Design review of a minibinder against an FeS cluster biogenesis protein

The target is an FeS cluster biogenesis domain-containing protein, possibly a single domain of it, and the binder has 80 residues.

Target sequence: MENSDITLSEAAAKRIAQIVAADAGKQALRVSVEGGGCSGFSYKFDLAENPADDDIVIARGDAKVLIDSMSVIYMAGSEIDFVDNLLGQSFQIKNPNAVASCGCGTSFSI

Starting binder: NRRVEIFNIARLYLRDALRAGKMSKRVARRDLRRLRAAVRHYERRLAARGDASGRERRDAGEMLRKYRAIRREVRRLLRQ

Co-folded model of the target and the binder:
Amino acid sequence: MENSDITLSEAAAKRIAQIVAADAGKQALRVSVEGGGCSGFSYKFDLAENPADDDIVIARGDAKVLIDSMSVIYMAGSEIDFVDNLLGQSFQIKNPNAVASCGCGTSFSI
Amino acid sequence: NRRVEIFNIARLYLRDALRAGKMSKRVARRDLRRLRAAVRHYERRLAARGDASGRERRDAGEMLRKYRAIRREVRRLLRQ
Repeated sequence: MENSDITLSEAAAKRIAQIVAADAGKQALRVSVEGGGCSGFSYKFDLAENPADDDIVIARGDAKVLIDSMSVIYMAGSEIDFVDNLLGQSFQIKNPNAVASCGCGTSFSI
Repeated sequence: NRRVEIFNIARLYLRDALRAGKMSKRVARRDLRRLRAAVRHYERRLAARGDASGRERRDAGEMLRKYRAIRREVRRLLRQ
């Protein structure tokens, strides 16, 4: 799965680098797709020390994102963005495979 | 049908990884659960509409049959 076309916006890369720098021993943000949530799937975000055997690594600047090989299939073509608006800060996944998302922003369906 | 295409790509990835002997029991359980969620979601989506086309019903049936086949392969791994 070398050509997943998953990208990281400049805003997301900057924020990930800040978060990782503030947490000793963490090197990357892990993003995964799990079953559940309002729309049948949800994104899960974790700080990670090391890649797992089935991770792909997406790098931009000092930021690294790890995504397991099955999650990559569901996220193909996505942009990982970071939005800081009104009353909140959140990572947003702009996933071309998604046909609906929950209002909370962490759930989607295909 | 993008949903069916993505499901098949994910299912074939899991099948090939299982057959290559490169997948732990924990990862196999995780990935099987993800495939189950895709099938259940499509079934719920069609039920909510109430007017699924013949093609849509056939696709859902095929997804379920393929899920059950890969579930058998994962269950075999889990017994080892």

The site on the target includes a helical stretch bearing Met70, Ile73 and Tyr74, the nonpolar Phe41 and Ile110, and the acidic Glu34, Asp54 and Asp68. The binder meets it with helices 1 and 2. All structures and binding outcomes here are computed predictions, not measurements. Each variant is compared with the parent sequence, the best design up to that point.

1. R34H replaces an arginine in binder helix 2 that forms salt bridges with target Glu34 and Asp68, hydrogen-bonds to the Val33 backbone and rests against Met70. With R34H, predicted affinity falls sharply. No reliable complex emerges, probably because histidine is too short and too rarely charged to keep those links.

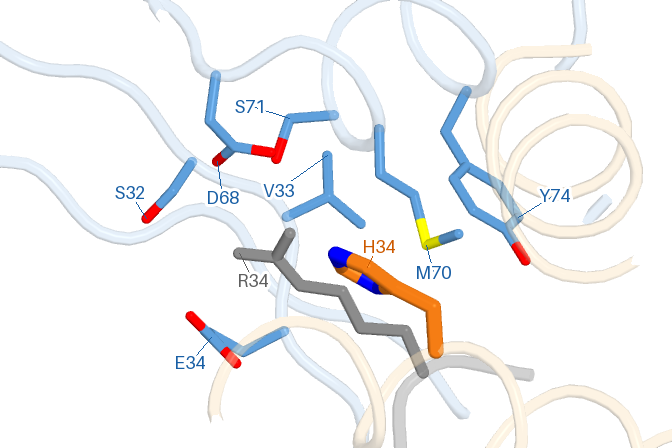
R34H is overlaid on the parent pose near target Val33, Glu34 and Asp68, with the old side chain gray, the new one orange and target residues blue. Only one of the repeated predictions is pictured each time, with dashes for its possible hydrogen bonds; the text goes by what most predictions agree on, which may be fewer bonds.

2. D31Y changes a helix 2 aspartate that touches target Met70 and sits near the like charge of Asp68. For predicted binding, the mutation is very harmful. The binder cannot be placed with confidence, which suggests that a bulky ring costs more than any relief from repulsion repays.

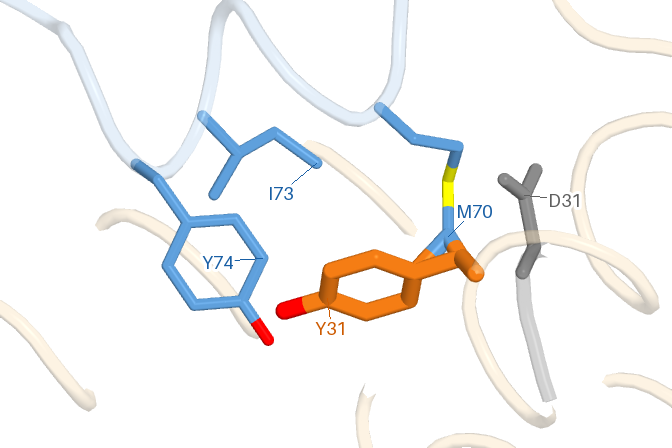
D31Y is shown with target Met70, Ile73 and Tyr74.

3. R30E reverses the charge of a helix 2 arginine paired with target Asp54 and Asp68. The modelled interaction loses much of its strength against the parent sequence. Its geometry is uncertain, but a carboxylate facing these aspartates would plausibly turn attraction into repulsion.

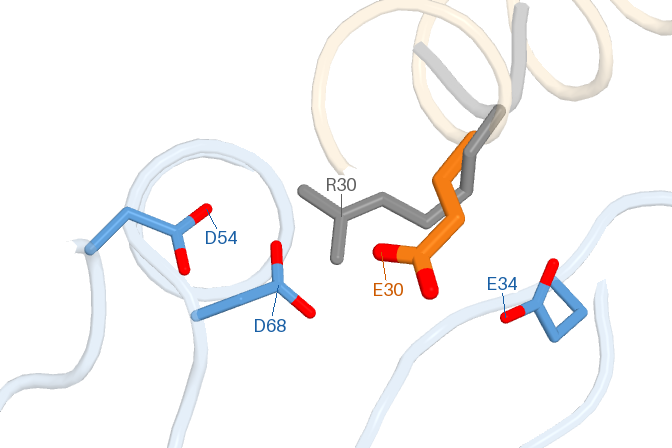
R30E is overlaid on the parent pose beside target Glu34, Asp54 and Asp68.

4. D31R puts a positive charge in place of binder Asp31, next to target Met70 and Asp68. Predicted binding deteriorates badly, and no dependable pose results. Charge alone would argue for arginine, so the trouble may be its length or its proximity to the binder's own Arg30 and Arg34.

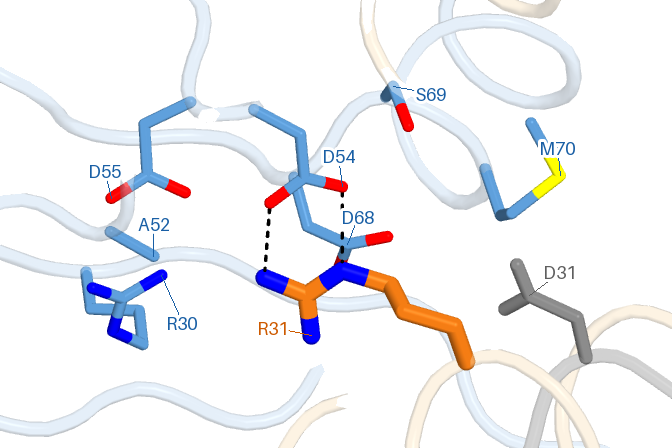
D31R is shown with target residues including Asp54, Asp68 and Met70.

5. A38F enlarges a helix 2 alanine that only grazes target Phe41 and Tyr74. The computed verdict is improved binding, and this variant becomes the parent sequence. Binder Phe38 nestles against target Phe41, Tyr74 and Ile110, while binder Arg34 gains packing and a backbone hydrogen bond with Tyr74. The ring probably covers nonpolar surface that alanine leaves open.

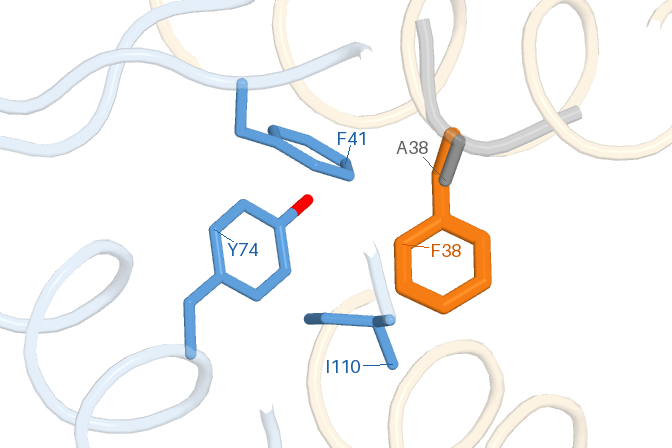
A38F is shown with target Phe41, Tyr74 and Ile110.

6. I6N puts an amide in place of a helix 1 isoleucine lying against target Tyr74, Asn97 and Ile110. Predicted affinity is greatly diminished versus the parent sequence. No convincing bound arrangement remains, perhaps because asparagine must shed water to enter a largely nonpolar setting.

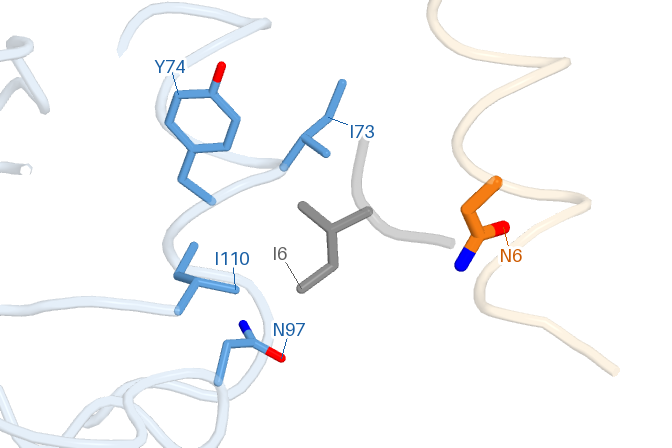
I6N is overlaid on the parent pose among target Ile73, Tyr74, Asn97 and Ile110.

7. R2K keeps the charge of a helix 1 arginine that hydrogen-bonds to target Asn97. With R2K, expected affinity falls. Lysine still bonds to Asn97, also packs against it and adds a hydrogen bond to the backbone of target Pro96, so the contacts do not explain the loss.

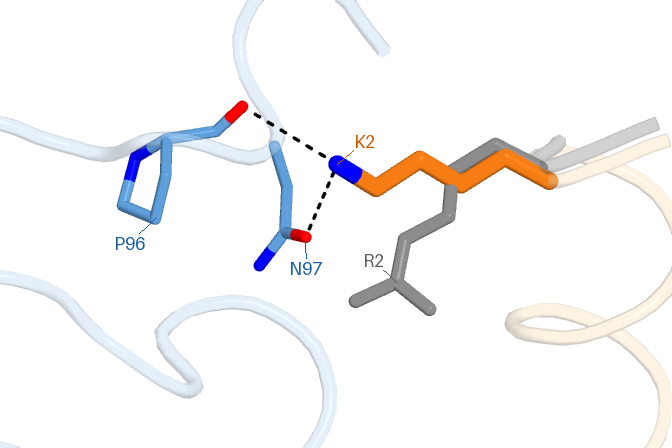
R2K is shown with target Pro96 and Asn97.

8. R30W substitutes a large aromatic for binder Arg30, the salt-bridge partner of target Asp54 and Asp68. The mutation is severely harmful to modelled binding and leaves the pose unresolved. Since a neutral and an acidic replacement both do poorly, the positive charge itself probably matters.

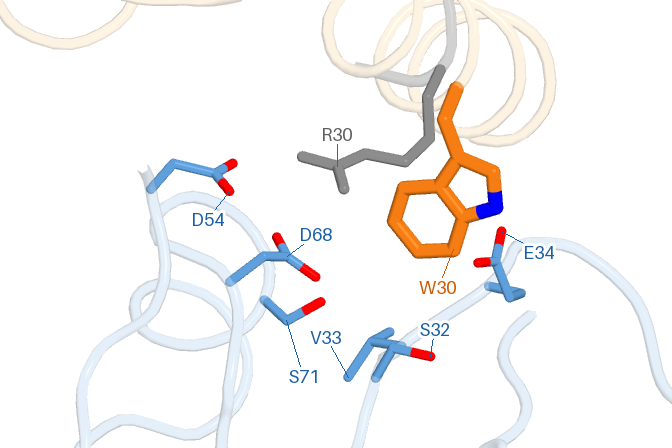
R30W is overlaid on the parent pose near target Glu34, Asp54 and Asp68.

9. F38V trades the binder ring that contacts target Phe41, Tyr74 and Ile110 for a small branched side chain. The predicted interaction keeps about the strength of the parent sequence, which retains Phe38. Valine touches only Phe41, and binder Arg34 loses its contacts with target Met70 and Tyr74. In exchange, binder Leu14, Arg34 and Ala37 gain packing against target Met70, Glu34 and Gly35, respectively, which may offset the smaller side chain.

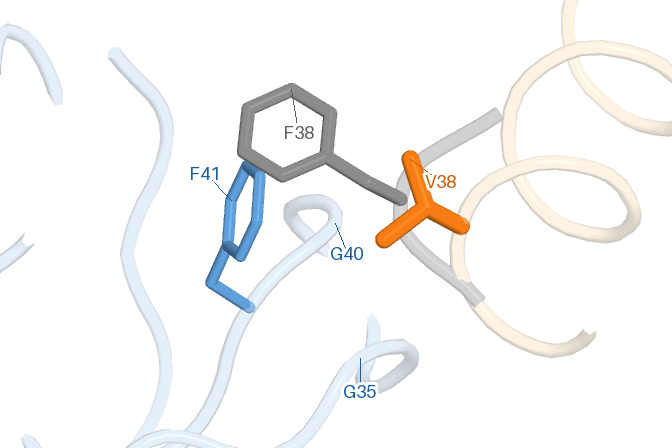
F38V is shown with target Gly35, Gly40 and Phe41, the parent binder overlaid on the variant's pose.

10. R34Y places a phenol where binder Arg34 bridges target Glu34 and Asp68 and contacts Val33, Met70 and Tyr74. Computed binding deteriorates steeply, with no trustworthy placement of the binder. Tyrosine can pack and donate a hydrogen bond, but it likely cannot stand in for the salt bridges.

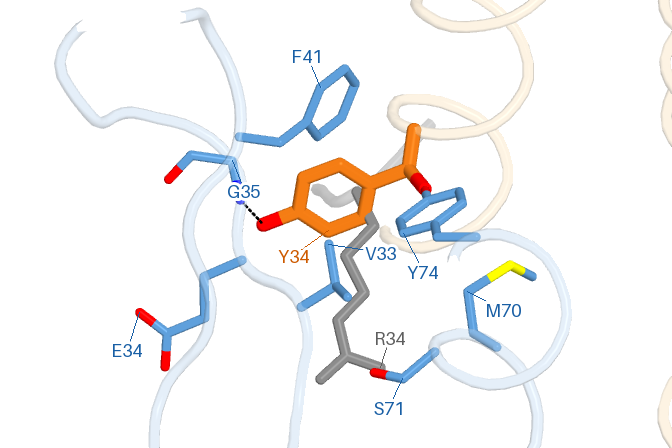
R34Y is shown with target residues including Val33, Glu34, Met70 and Tyr74.

11. F38R introduces a charge where binder Phe38 meets target Phe41, Tyr74 and Ile110. The predicted verdict is much worse binding. The complex is too uncertain to read contacts from, but a patch that accepts phenylalanine or valine probably offers a buried charge little compensation for lost water.

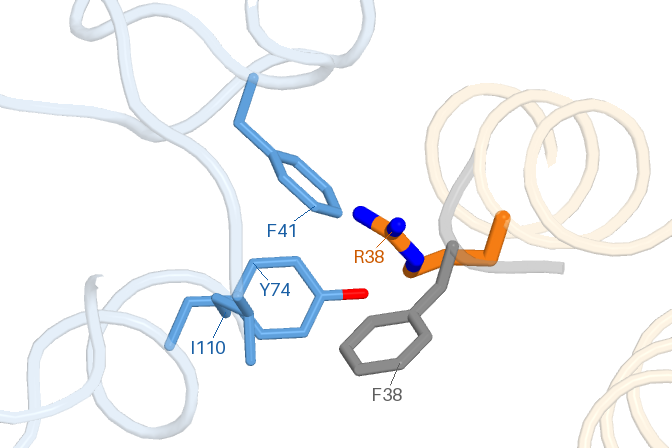
F38R is overlaid on the parent pose against target Phe41, Tyr74 and Ile110.

12. L35A trims a helix 2 leucine whose only target partner is Met70. Expected affinity is far below that of the parent sequence, and the binder finds no clear position. Leucine may help enclose Met70 in a way that a methyl group cannot.

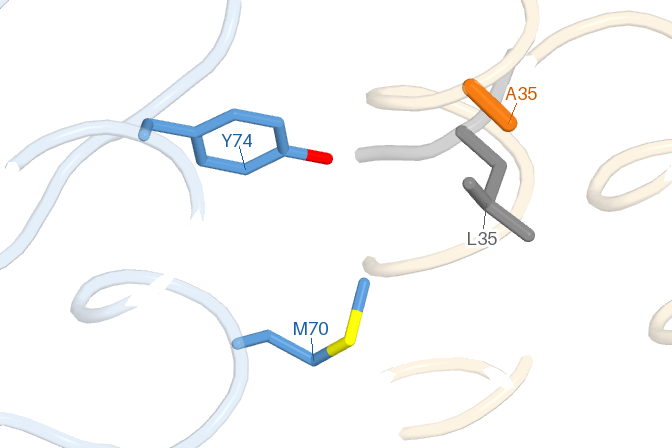
L35A is shown with target Met70 and Tyr74.

13. D31E adds a methylene to binder Asp31, which lies against target Met70 and near Asp54 and Asp68. With D31E, predicted affinity drops heavily, and no credible pose is found. The charge is unchanged, so length or shape seems responsible.

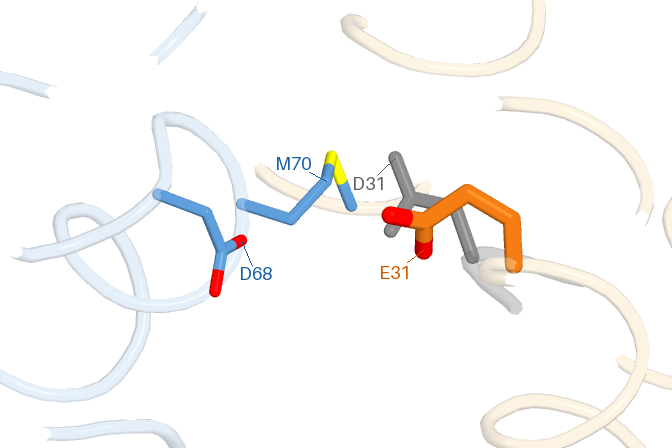
D31E is shown with target Asp68 and Met70.

14. D31M offers a neutral, flexible side chain at the same binder position, beside target Met70 and the aspartates. This is very harmful to computed binding, and the docking is again uncertain. Tyrosine, arginine, glutamate and methionine are all larger than aspartate, so a size limit is plausible, though the contacts do not establish one.

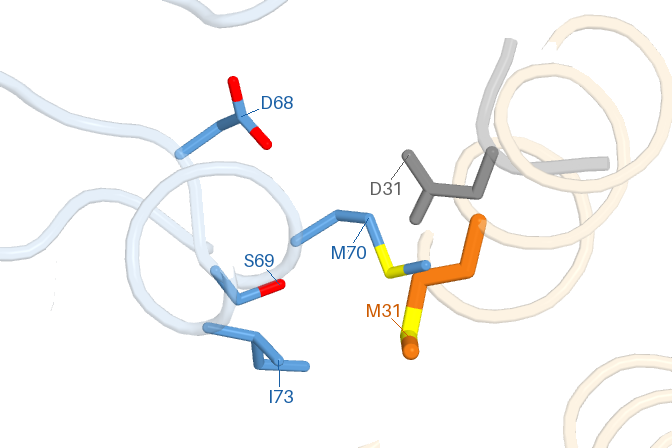
D31M is shown with target Asp68, Ser69, Met70 and Ile73.

15. L35F swaps binder Leu35, resting on target Met70, for an aromatic. The modelled interaction loses strength against the parent sequence. Phe35 still touches Met70 and binder Ala37 reaches target Gly35, but binder Arg34 loses target Tyr74 and binder Phe38 loses target Ile110. The ring may nudge the helix aside, and together with L35A this points to a leucine-sized space.

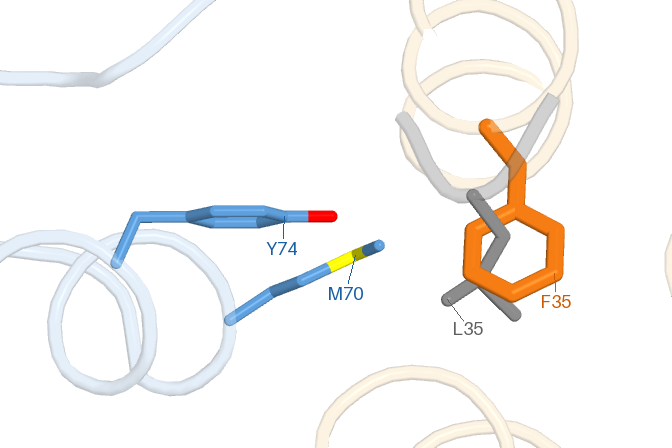
L35F is shown with target Met70 and Tyr74.

16. R2V replaces binder Arg2, hydrogen-bonded to target Asn97, with a short nonpolar residue. Predicted binding deteriorates greatly. Valine makes no lasting target contact, and binder Arg34 no longer packs against target Tyr74. Reach and polarity may both count here, since lysine costs less.

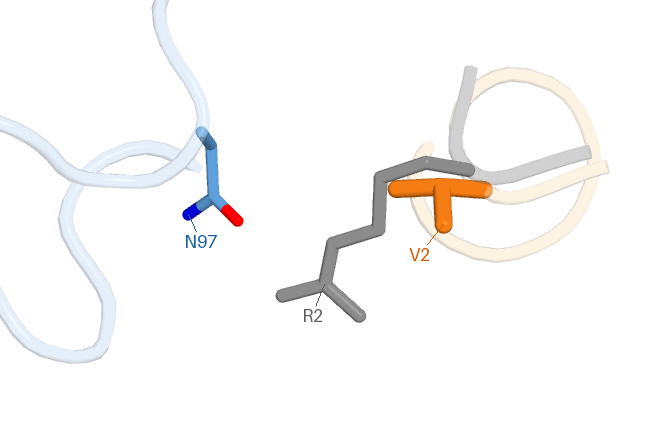
R2V is shown with target Asn97.

17. I9K puts a charged residue in place of a helix 1 isoleucine touching target Ile73. The computed verdict is improved binding, and I9K joins A38F in the parent sequence. Lysine keeps the Ile73 contact and adds none, so the contacts leave the gain unexplained. Its methylenes may supply the packing while its amine suits the solvent and a generally acidic target.

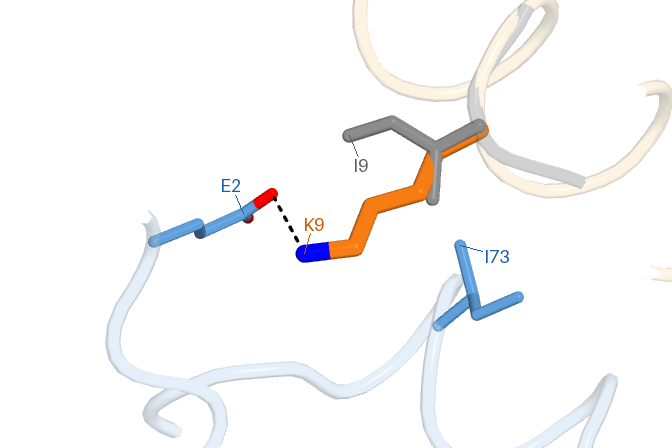
I9K is shown with target Glu2 and Ile73.

18. H41M changes a helix 2 histidine that hydrogen-bonds to the backbone of target Ser39 and touches Ser39, Gly40 and Ser109. Predicted affinity is improved over the parent sequence, and the mutation is kept. Binder Met41 leaves Ser39 and Gly40 to lie against target Phe41, Ser109 and Ile110. Binder Ala37 also gains target Phe41, while binder Ile6 loses target Ile110. Extending the nonpolar cluster around binder Phe38 appears to be worth more than the hydrogen bond.

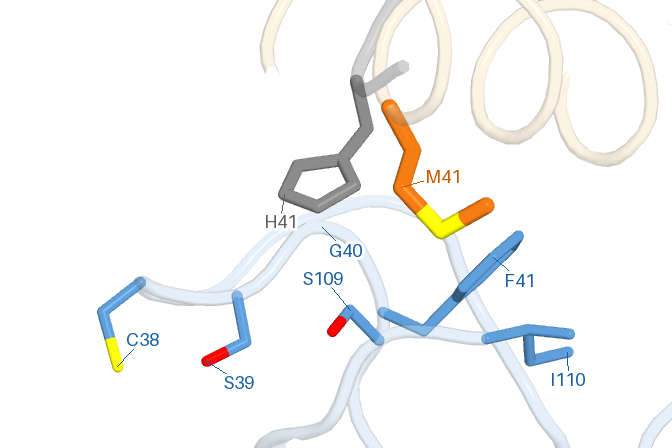
H41M is shown with target residues including Ser39, Phe41, Ser109 and Ile110.

19. R34E reverses the charge of binder Arg34, which pairs with target Glu34 and Asp68 and contacts Val33, Met70 and Tyr74. With R34E, predicted affinity falls, so the arginine stays. The new glutamate touches only Tyr74, binder Ala37 loses target Phe41, and binder Met41 loses target Ile110. Lost salt bridges and repulsion from the target's acids probably loosen the neighboring packing.

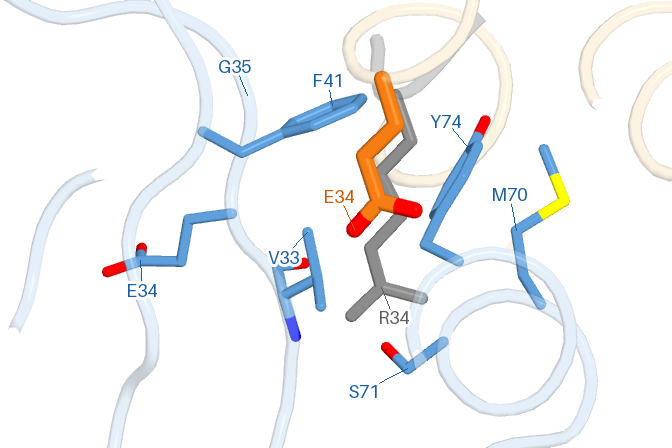
R34E is shown with target residues including Glu34, Phe41, Met70 and Tyr74.

The best design is I9K/A38F/H41M, which has a confidently modelled interface and is predicted to bind far better than the starting binder.

Final sequence: NRRVEIFNKARLYLRDALRAGKMSKRVARRDLRRLRAFVRMYERRLAARGDASGRERRDAGEMLRKYRAIRREVRRLLRQ

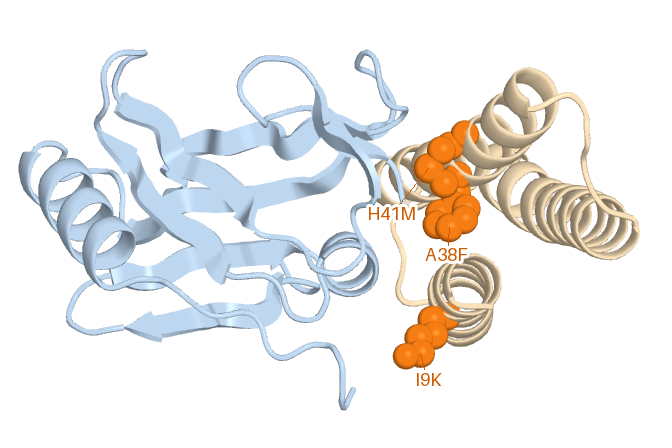
The final complex has the target in pale blue and the binder in pale orange, with the I9K/A38F/H41M side chains as orange spheres.

The predictions favor arginines at binder positions 30 and 34, facing target Glu34, Asp54 and Asp68, and disfavor acidic or aromatic replacements. Toward target Phe41 and Ile110 they favor nonpolar side chains: methionine at binder position 41 and phenylalanine at 38, where valine does about as well, alanine less well and arginine very poorly. Around target Met70 the preferences are narrow. Binder Leu35 is best neither trimmed nor enlarged, and binder Asp31 outperforms every larger residue tried despite its acidic neighbors.

On helix 1, the predictions favor nonpolar isoleucine over asparagine at position 6, and lysine over isoleucine at position 9. They also favor arginine over lysine or valine at position 2, although it shows no steady target contact in the final complex. Binder Arg3, Ala10, Tyr13, Ala37 and Arg45 also touch the target, but their preferences remain untested.